# Fitting a minibinder to a bacterial SRPBCC family protein

The surface this binder covers, on an SRPBCC family protein from bacteria, combines aromatic and charged helical residues with strand residues, proline-containing loops and the C-terminal tail. The 63-residue minibinder meets it mainly through its third helix and the following loop. All structures and binding effects here are model predictions, not experimental findings.

Target sequence: MTLKISKPNQIRHRYTQTLRAPPEKVFPLLCPVRETEWVPDWNPELVISNSGVAETGCVFVTPASPQNAIWIITHYDPEKYTLEIHKITPNHTVGKLEIVLADDGVGGTKAEVAYSYTALSPEGEAFLEEFTKEWYRGFMERWEQALNHYLSTGEKIK

Starting binder: SIEEEFIAFARRMLERLRRSGNPKKASRIERKARRALEEGTVGAAFLSLQRFQQNNFLEEAKQ

The two are predicted to dock like this:
């Protein structure tokens, strides 16, 4: 087999959410275990963690086709409310999710959510063509709505 | 409206799945979309379909 060297095919988007609770209430919910409480159809198959929740070094597995996605939390700081997660979808993409929460001064949170993908294959490149700024804005707005709904009601959105 | 956006998004996904020869995935997505419209659960379904798109890619010539 011959080493293939390629320039990156990569797209990154950012979005700032306005969340209706302070960072100390929001941050623990950004966790593969806790997301089962508020993210529709969130169904990790495996979470490997010393604490039983999100932490630096946590590995979790979610359903994907043809191969499951493997996620690694590479940075988790509950004092600064920052986290970084890598998502490996074999033969498709490597994703990186970066979240920084800040107190908004009025009892809520400003959450900067950055998501990038690097394509590993023609299939990954095809997804990146769909991963537009408009796609990401809609995704982030729906994530924001789901989380705000949960923060106010304790239930998932419908 | 969010329903109109959802319908447009779902139809585009279904067209891609059918064109690429993925009828089983297309049927699953169609049932989910239809149920969401009937039950008024479009918000949750829309997010789920975007996650589906992140996690399901099309393989050529597997049929």
């Amino acid at each position: 087999m011959t080493l293939k060297i390629s320039k990156p095919n990569q797209i990154r988007h950012r979005y700032t959410q306005t969340l209706r609770a302070p960072p100390e209430k929001v941050f623990p919910l950004l966790c593969p275990v806790r997301e089962t409480e508020w993210v529709p159809d969130w169904n990790p198959e495996l979470v490997i963690s010393n604490s039983g929740v999100a932490e630096t070094g946590c590995v979790f597995v979610t359903p994907a086709s043809p191969q499951n996605a493997i996620w690694i939390i590479t940075h988790y700081d509950p004092e600064k409310y920052t986290l970084e997660i890598h998502k490996i979808t074999p033969n498709h993409t490597v994703g990186k999710l970066e979240i920084v929460l800040a107190d908004d001064g009025v009892g809520g949170t400003k959450a900067e959510v950055a998501y990038s993908y690097t394509a590993l294959s023609p299939e990954g490149e095809a997804f990146l063509e769909e991963f537009t700024k408009e796609w990401y804005r809609g995704f982030m707005e729906r994530w924001e709505q789901a989380l705000n709904h949960y923060l106010s009601t304790g239930e998932k959105i419908k | 409206s969010i329903e109109e956006e959802f319908i447009a998004f779902a139809r585009r996904m279904l067209e891609r799945l059918r064109r690429s020869g993925n009828p089983k995935k297309a049927s699953r997505i169609e049932r989910k979309a239809r149920r969401a419209l009937e039950e008024g659960t479009v918000g949750a379904a829309f997010l789920s379909l975007q996650r589906f798109q992140q996690n399901n890619f099309l393989e050529e010539a597997k049929q």

## 1. A44R + L47Y + Q54L + N56F

This variant is predicted to diminish binding sharply, and no reliable pose emerges. Binder A44 originally nestles against target P40, I157 and K158, L47 lies on target P40, F139 and R142, and Q54 hydrogen-bonds to target Y117. Crowding at the first two sites or loss of the amide could be responsible, as could changing N56, which only grazes target S65.

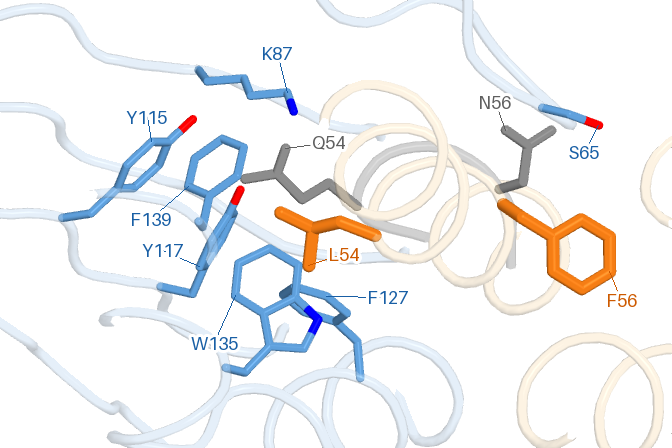
Q54L and N56F near target S65, Y117, F127 and W135, with old side chains gray, new ones orange and target residues blue. These views use one predicted model apiece and draw its polar contacts as dashes; the text follows the consensus of the predictions, so the two can differ.

## 2. F57S

A large drop in predicted binding follows F57S. In the binder's last loop, F57 rests against target S65, P66, H92 and E123. The serine variant has no dependable placement, probably because so small a side chain cannot replace the ring's packing surface.

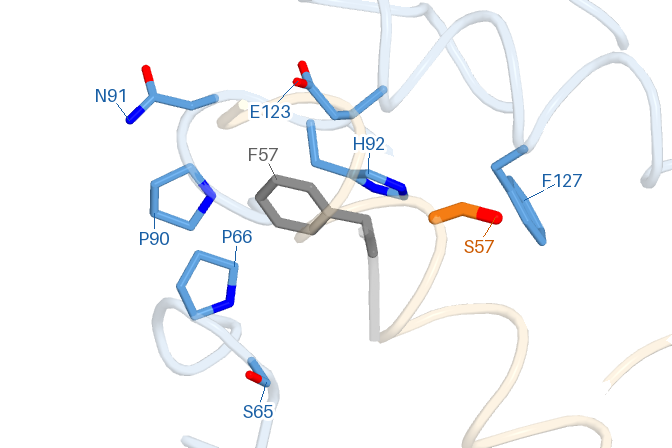
F57S beside target S65, P66, H92 and E123.

## 3. N56R

N56R is predicted to diminish binding greatly. This binder loop residue merely brushes target S65, yet with arginine the complex becomes uncertain. The contacts do not explain the loss.

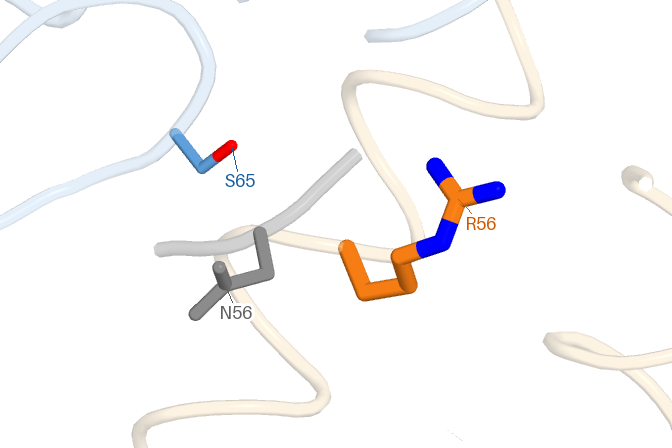
N56R beside target S65.

## 4. Q53F + N55D

Together these mutations are predicted to diminish binding steeply. In helix 3, binder Q53 hydrogen-bonds to target W135, and N55 to target K87 and the S65 backbone. Phenylalanine has no polar group, while aspartate adds a charge that may be costly to bury. Either could account for the unresolved pose.

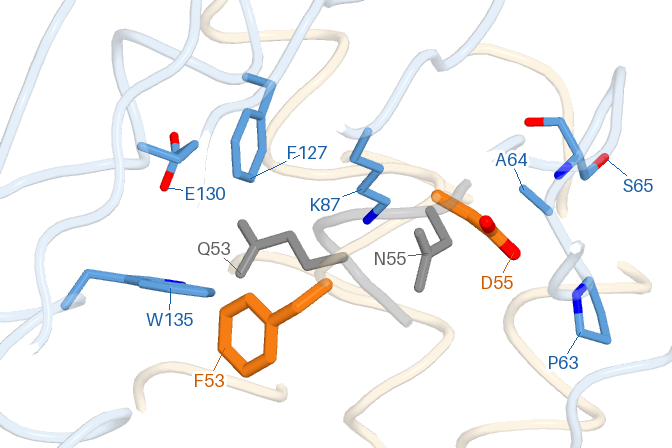
Q53F and N55D among target S65, K87, F127 and W135.

## 5. A44K + S48A

Predicted binding falls far with this pair, leaving no trustworthy pose. Lysine puts a long, positive side chain where binder A44 sits against target I157 and K158. Alanine removes the hydroxyl with which binder S48 can hydrogen-bond to target D41. The two effects cannot be separated.

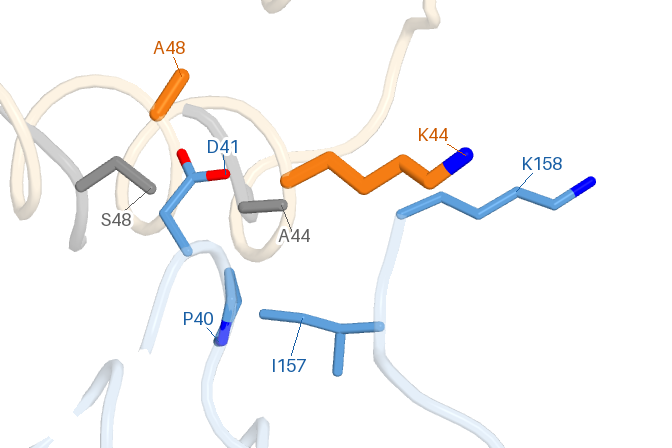
A44K and S48A near target P40, D41, I157 and K158.

## 6. Q54P + E59L

This combination is predicted to diminish binding severely. Binder Q54 lies against target F127, W135 and F139 while bonding to Y117, whereas binder E59 has no lasting contact. Proline loses the amide and tends to break helices, making it the likelier, though unproven, reason that no clear pose forms.

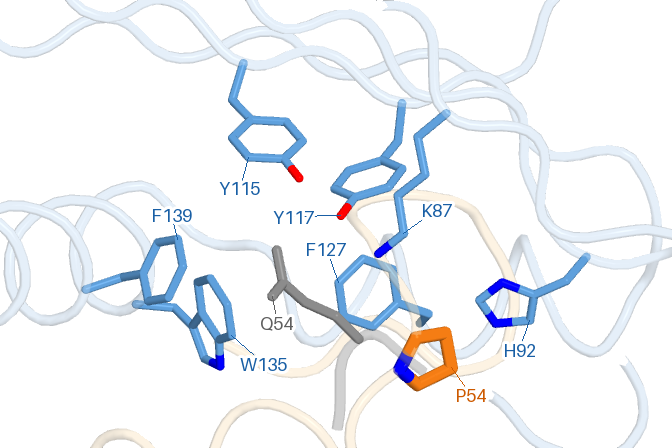
Q54P among target Y117, F127, W135 and F139.

## 7. S20R + G43A

The pair is predicted to boost binding, and this variant becomes the best design so far. Binder G43 only skims target I157 and K158, but alanine's methyl group settles against I157 and may also steady helix 3. Binder position 20, in helix 1, makes no persistent target contact before or after. G43A offers the visible explanation, although S20R could help indirectly.

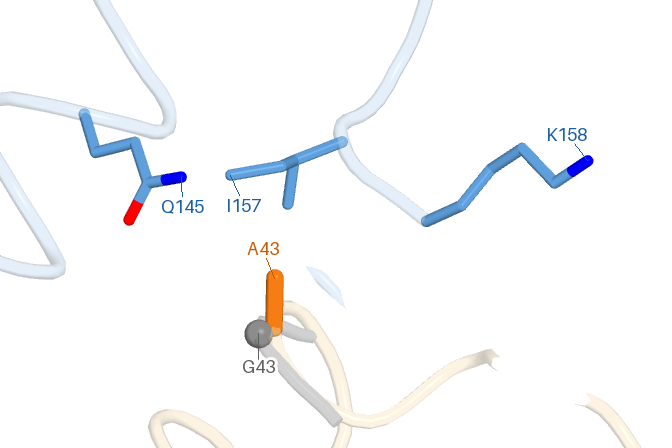
G43A beside target I157 and K158.

## 8. F9M + A44Q

Binding is predicted to diminish sharply relative to the new best design. Binder F9, in helix 1, scarcely reaches target W135, so its replacement might matter more to the binder's fold. Glutamine again enlarges binder position 44 against target P40, I157 and K158. Crowding is plausible, but no reliable pose shows it.

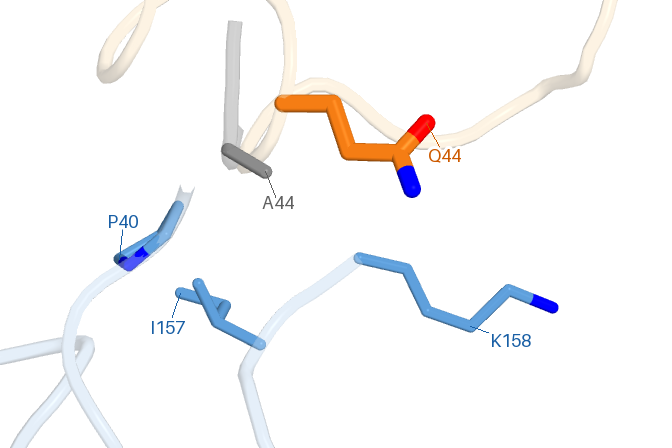
A44Q near target P40, I157 and K158.

## 9. Q50T

On its own, Q50T is predicted to diminish binding greatly. Binder Q50 lies across target W135 and F139, hydrogen-bonding to the W135 backbone and to R142. Threonine is shorter, branched and less comfortable in a helix. The variant's placement is uncertain, perhaps because threonine cannot reach these partners.

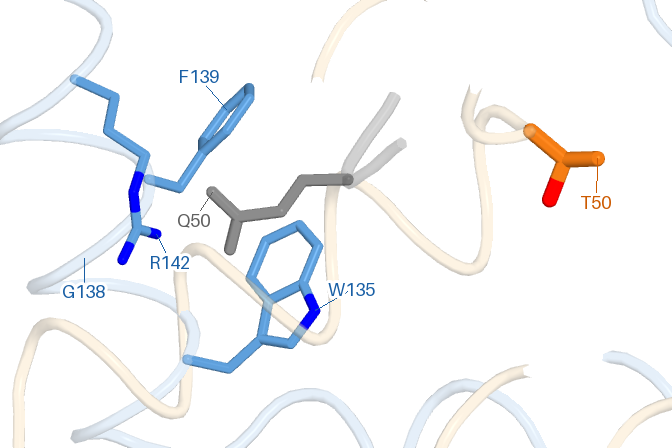
Q50T among target W135, F139 and R142.

## 10. K32F + Q53R

These mutations bring a steep predicted loss of binding, with no settled pose. Phenylalanine cannot keep the salt bridge from binder K32, in helix 2, to target D41. Binder Q53 currently hydrogen-bonds to target E130 and W135. Arginine could in principle pair with E130 but may fit poorly, so either mutation could be responsible.

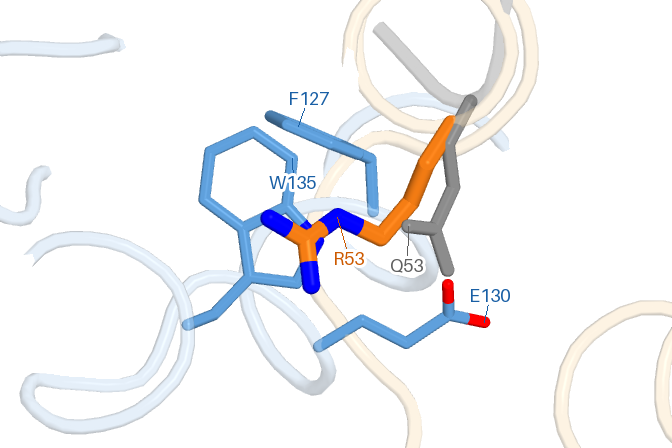
Q53R near target F127, E130 and W135.

## 11. Q54K + E59A

The variant is predicted to diminish binding heavily. Lysine would bring a positive charge into the aromatic surroundings of binder Q54, near target K87. Alanine shortens binder E59, which now touches target P66. Burying the charge seems the greater liability, but the complex is too uncertain to tell.

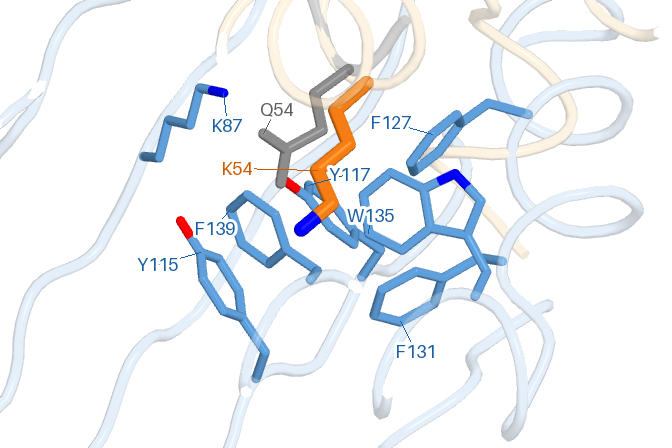
Q54K among target K87, Y117, F127, W135 and F139.

## 12. K25E + F57W

Predicted binding is much diminished by this pair, and no convincing pose remains. K25E reverses a charge in binder helix 2 that only grazes target S65. Tryptophan keeps binder position 57 aromatic but may be too bulky for the space by target P66, H92 and E123. Neither is tested alone.

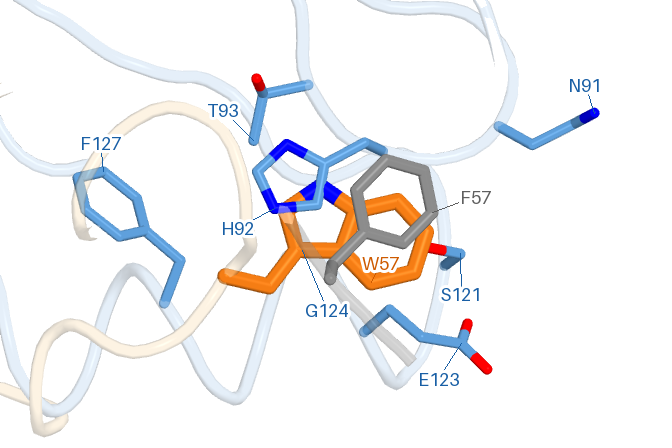
F57W near target N91, H92, E123 and F127.

## 13. Q53A

Q53A alone is predicted to diminish binding sharply. The amide of binder Q53 hydrogen-bonds to target E130 and W135, which a methyl group cannot do. The resulting lack of a firm pose suggests that this position needs some reach and polarity.

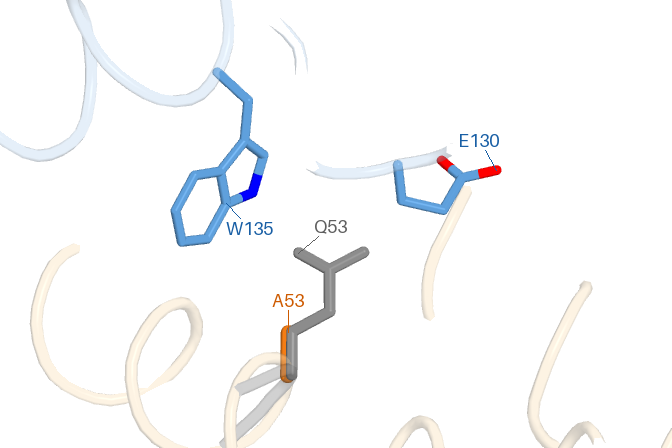
Q53A beside target E130 and W135.

## 14. Q50E

Q50E is predicted to boost binding and is carried forward. Binder E50 still lies on target W135 and F139, giving up the bond to the W135 backbone but forming a salt bridge with target R142. Unlike threonine, glutamate preserves glutamine's length, and its complementary charge probably supplies the gain.

Elsewhere, binder E5 also pairs with target R142 and binder F9 meets target W135, while binder R51 leaves target F139.

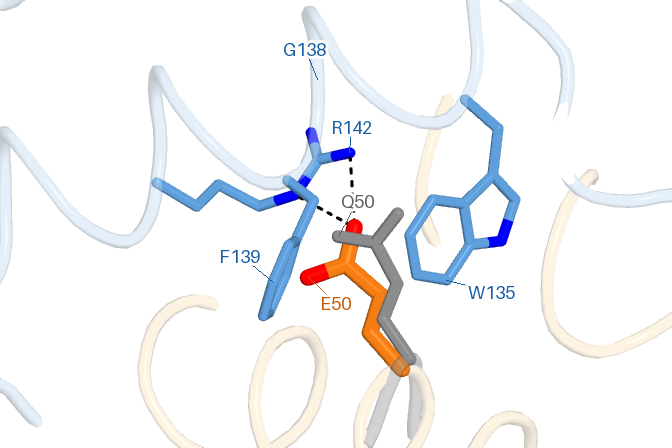
Q50E among target W135, F139 and R142.

## 15. F46Y + Q53Y + E59S + E60D

This set is predicted to boost binding further, giving a new best design so far. Binder Y46 lies against target R142, as phenylalanine did. Binder Y53 keeps the contact with target F127, trades a hydrogen bond to W135 for packing against it, and hydrogen-bonds to E130. A ring with a polar tip seems suited to this mixed surface.

In the binder loop, S59 settles on target A126 and F127, where glutamate only brushed A126. Binder position 60, previously unengaged, bonds through its backbone to target E130, and binder A61 reaches target A126. Meanwhile, binder F9 leaves target W135, R12 loses its salt bridge to target E130, and R16 stops packing there. No single mutation can claim the gain.

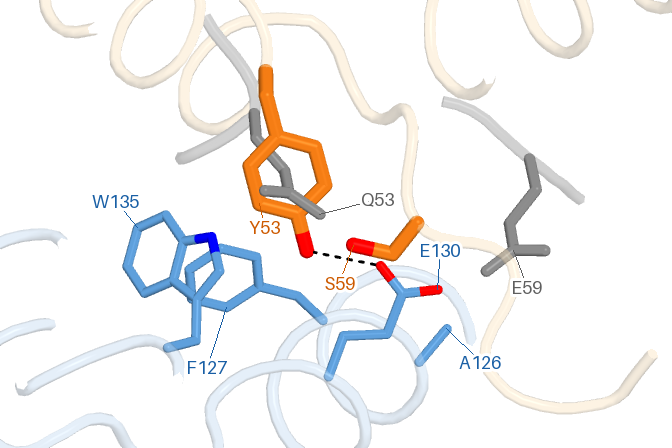
Q53Y and E59S near target A126, F127, E130 and W135.

## 16. Y46F + L47N + R51Y + F57H

These changes are predicted to diminish binding greatly, leaving the pose undefined. Y46F restores a previously tolerated residue. The others make binder L47 polar against target P40 and R142, replace the R51 side chain that bonds to the backbone of target P40 and D41, and put a smaller, more polar ring against target P66 and H92. Any of them could contribute.

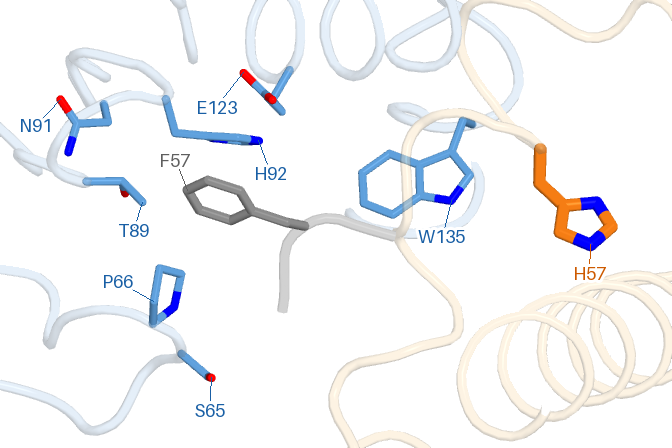
F57H near target P66, H92 and E123.

## What this target wants from a binder

The best design overall is variant 15, carrying S20R + G43A + F46Y + Q50E + Q53Y + E59S + E60D. It is predicted to bind far better than the starting design, with a confidently modelled interface.

Final binder: SIEEEFIAFARRMLERLRRRGNPKKASRIERKARRALEEGTVAAAYLSLERFYQNNFLSDAKQ

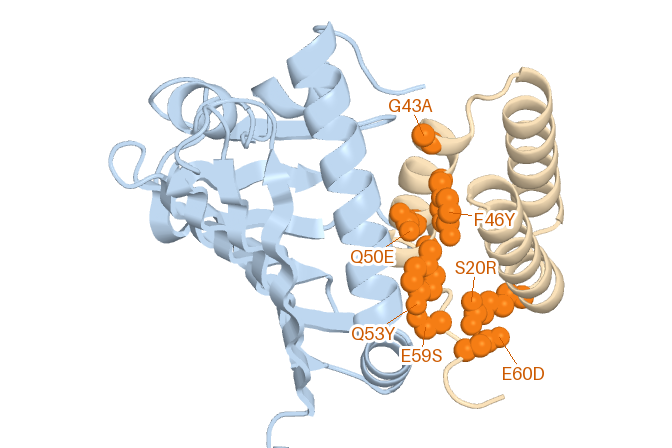
The final complex, with the target pale blue, the binder pale orange and side chains that differ from the start as orange spheres.

The predictions favor a helix 3 with alanines at binder positions 43 and 44 against the target's tail, and an aromatic at 46 and leucine at 47 against target R142. They favor glutamate at binder 50 to pair with R142, and tyrosine at 53 to span target F127, W135 and E130.

They also favor keeping binder S48 and R51 bonded to the target's D41 loop, neutral Q54 against its aromatics, and N55 bonded to its S65 and K87. In the binder's last loop, F57 covers target P66 and H92, while S59, D60 and A61 lie along the target helix from A126 to E130.

The clearest things to avoid, each predicted to diminish binding on its own, are short side chains at binder 50, 53 or 57 and arginine at 56. Enlarging A44 or replacing Q54 also looks unfavorable, although that evidence comes only from combined mutations.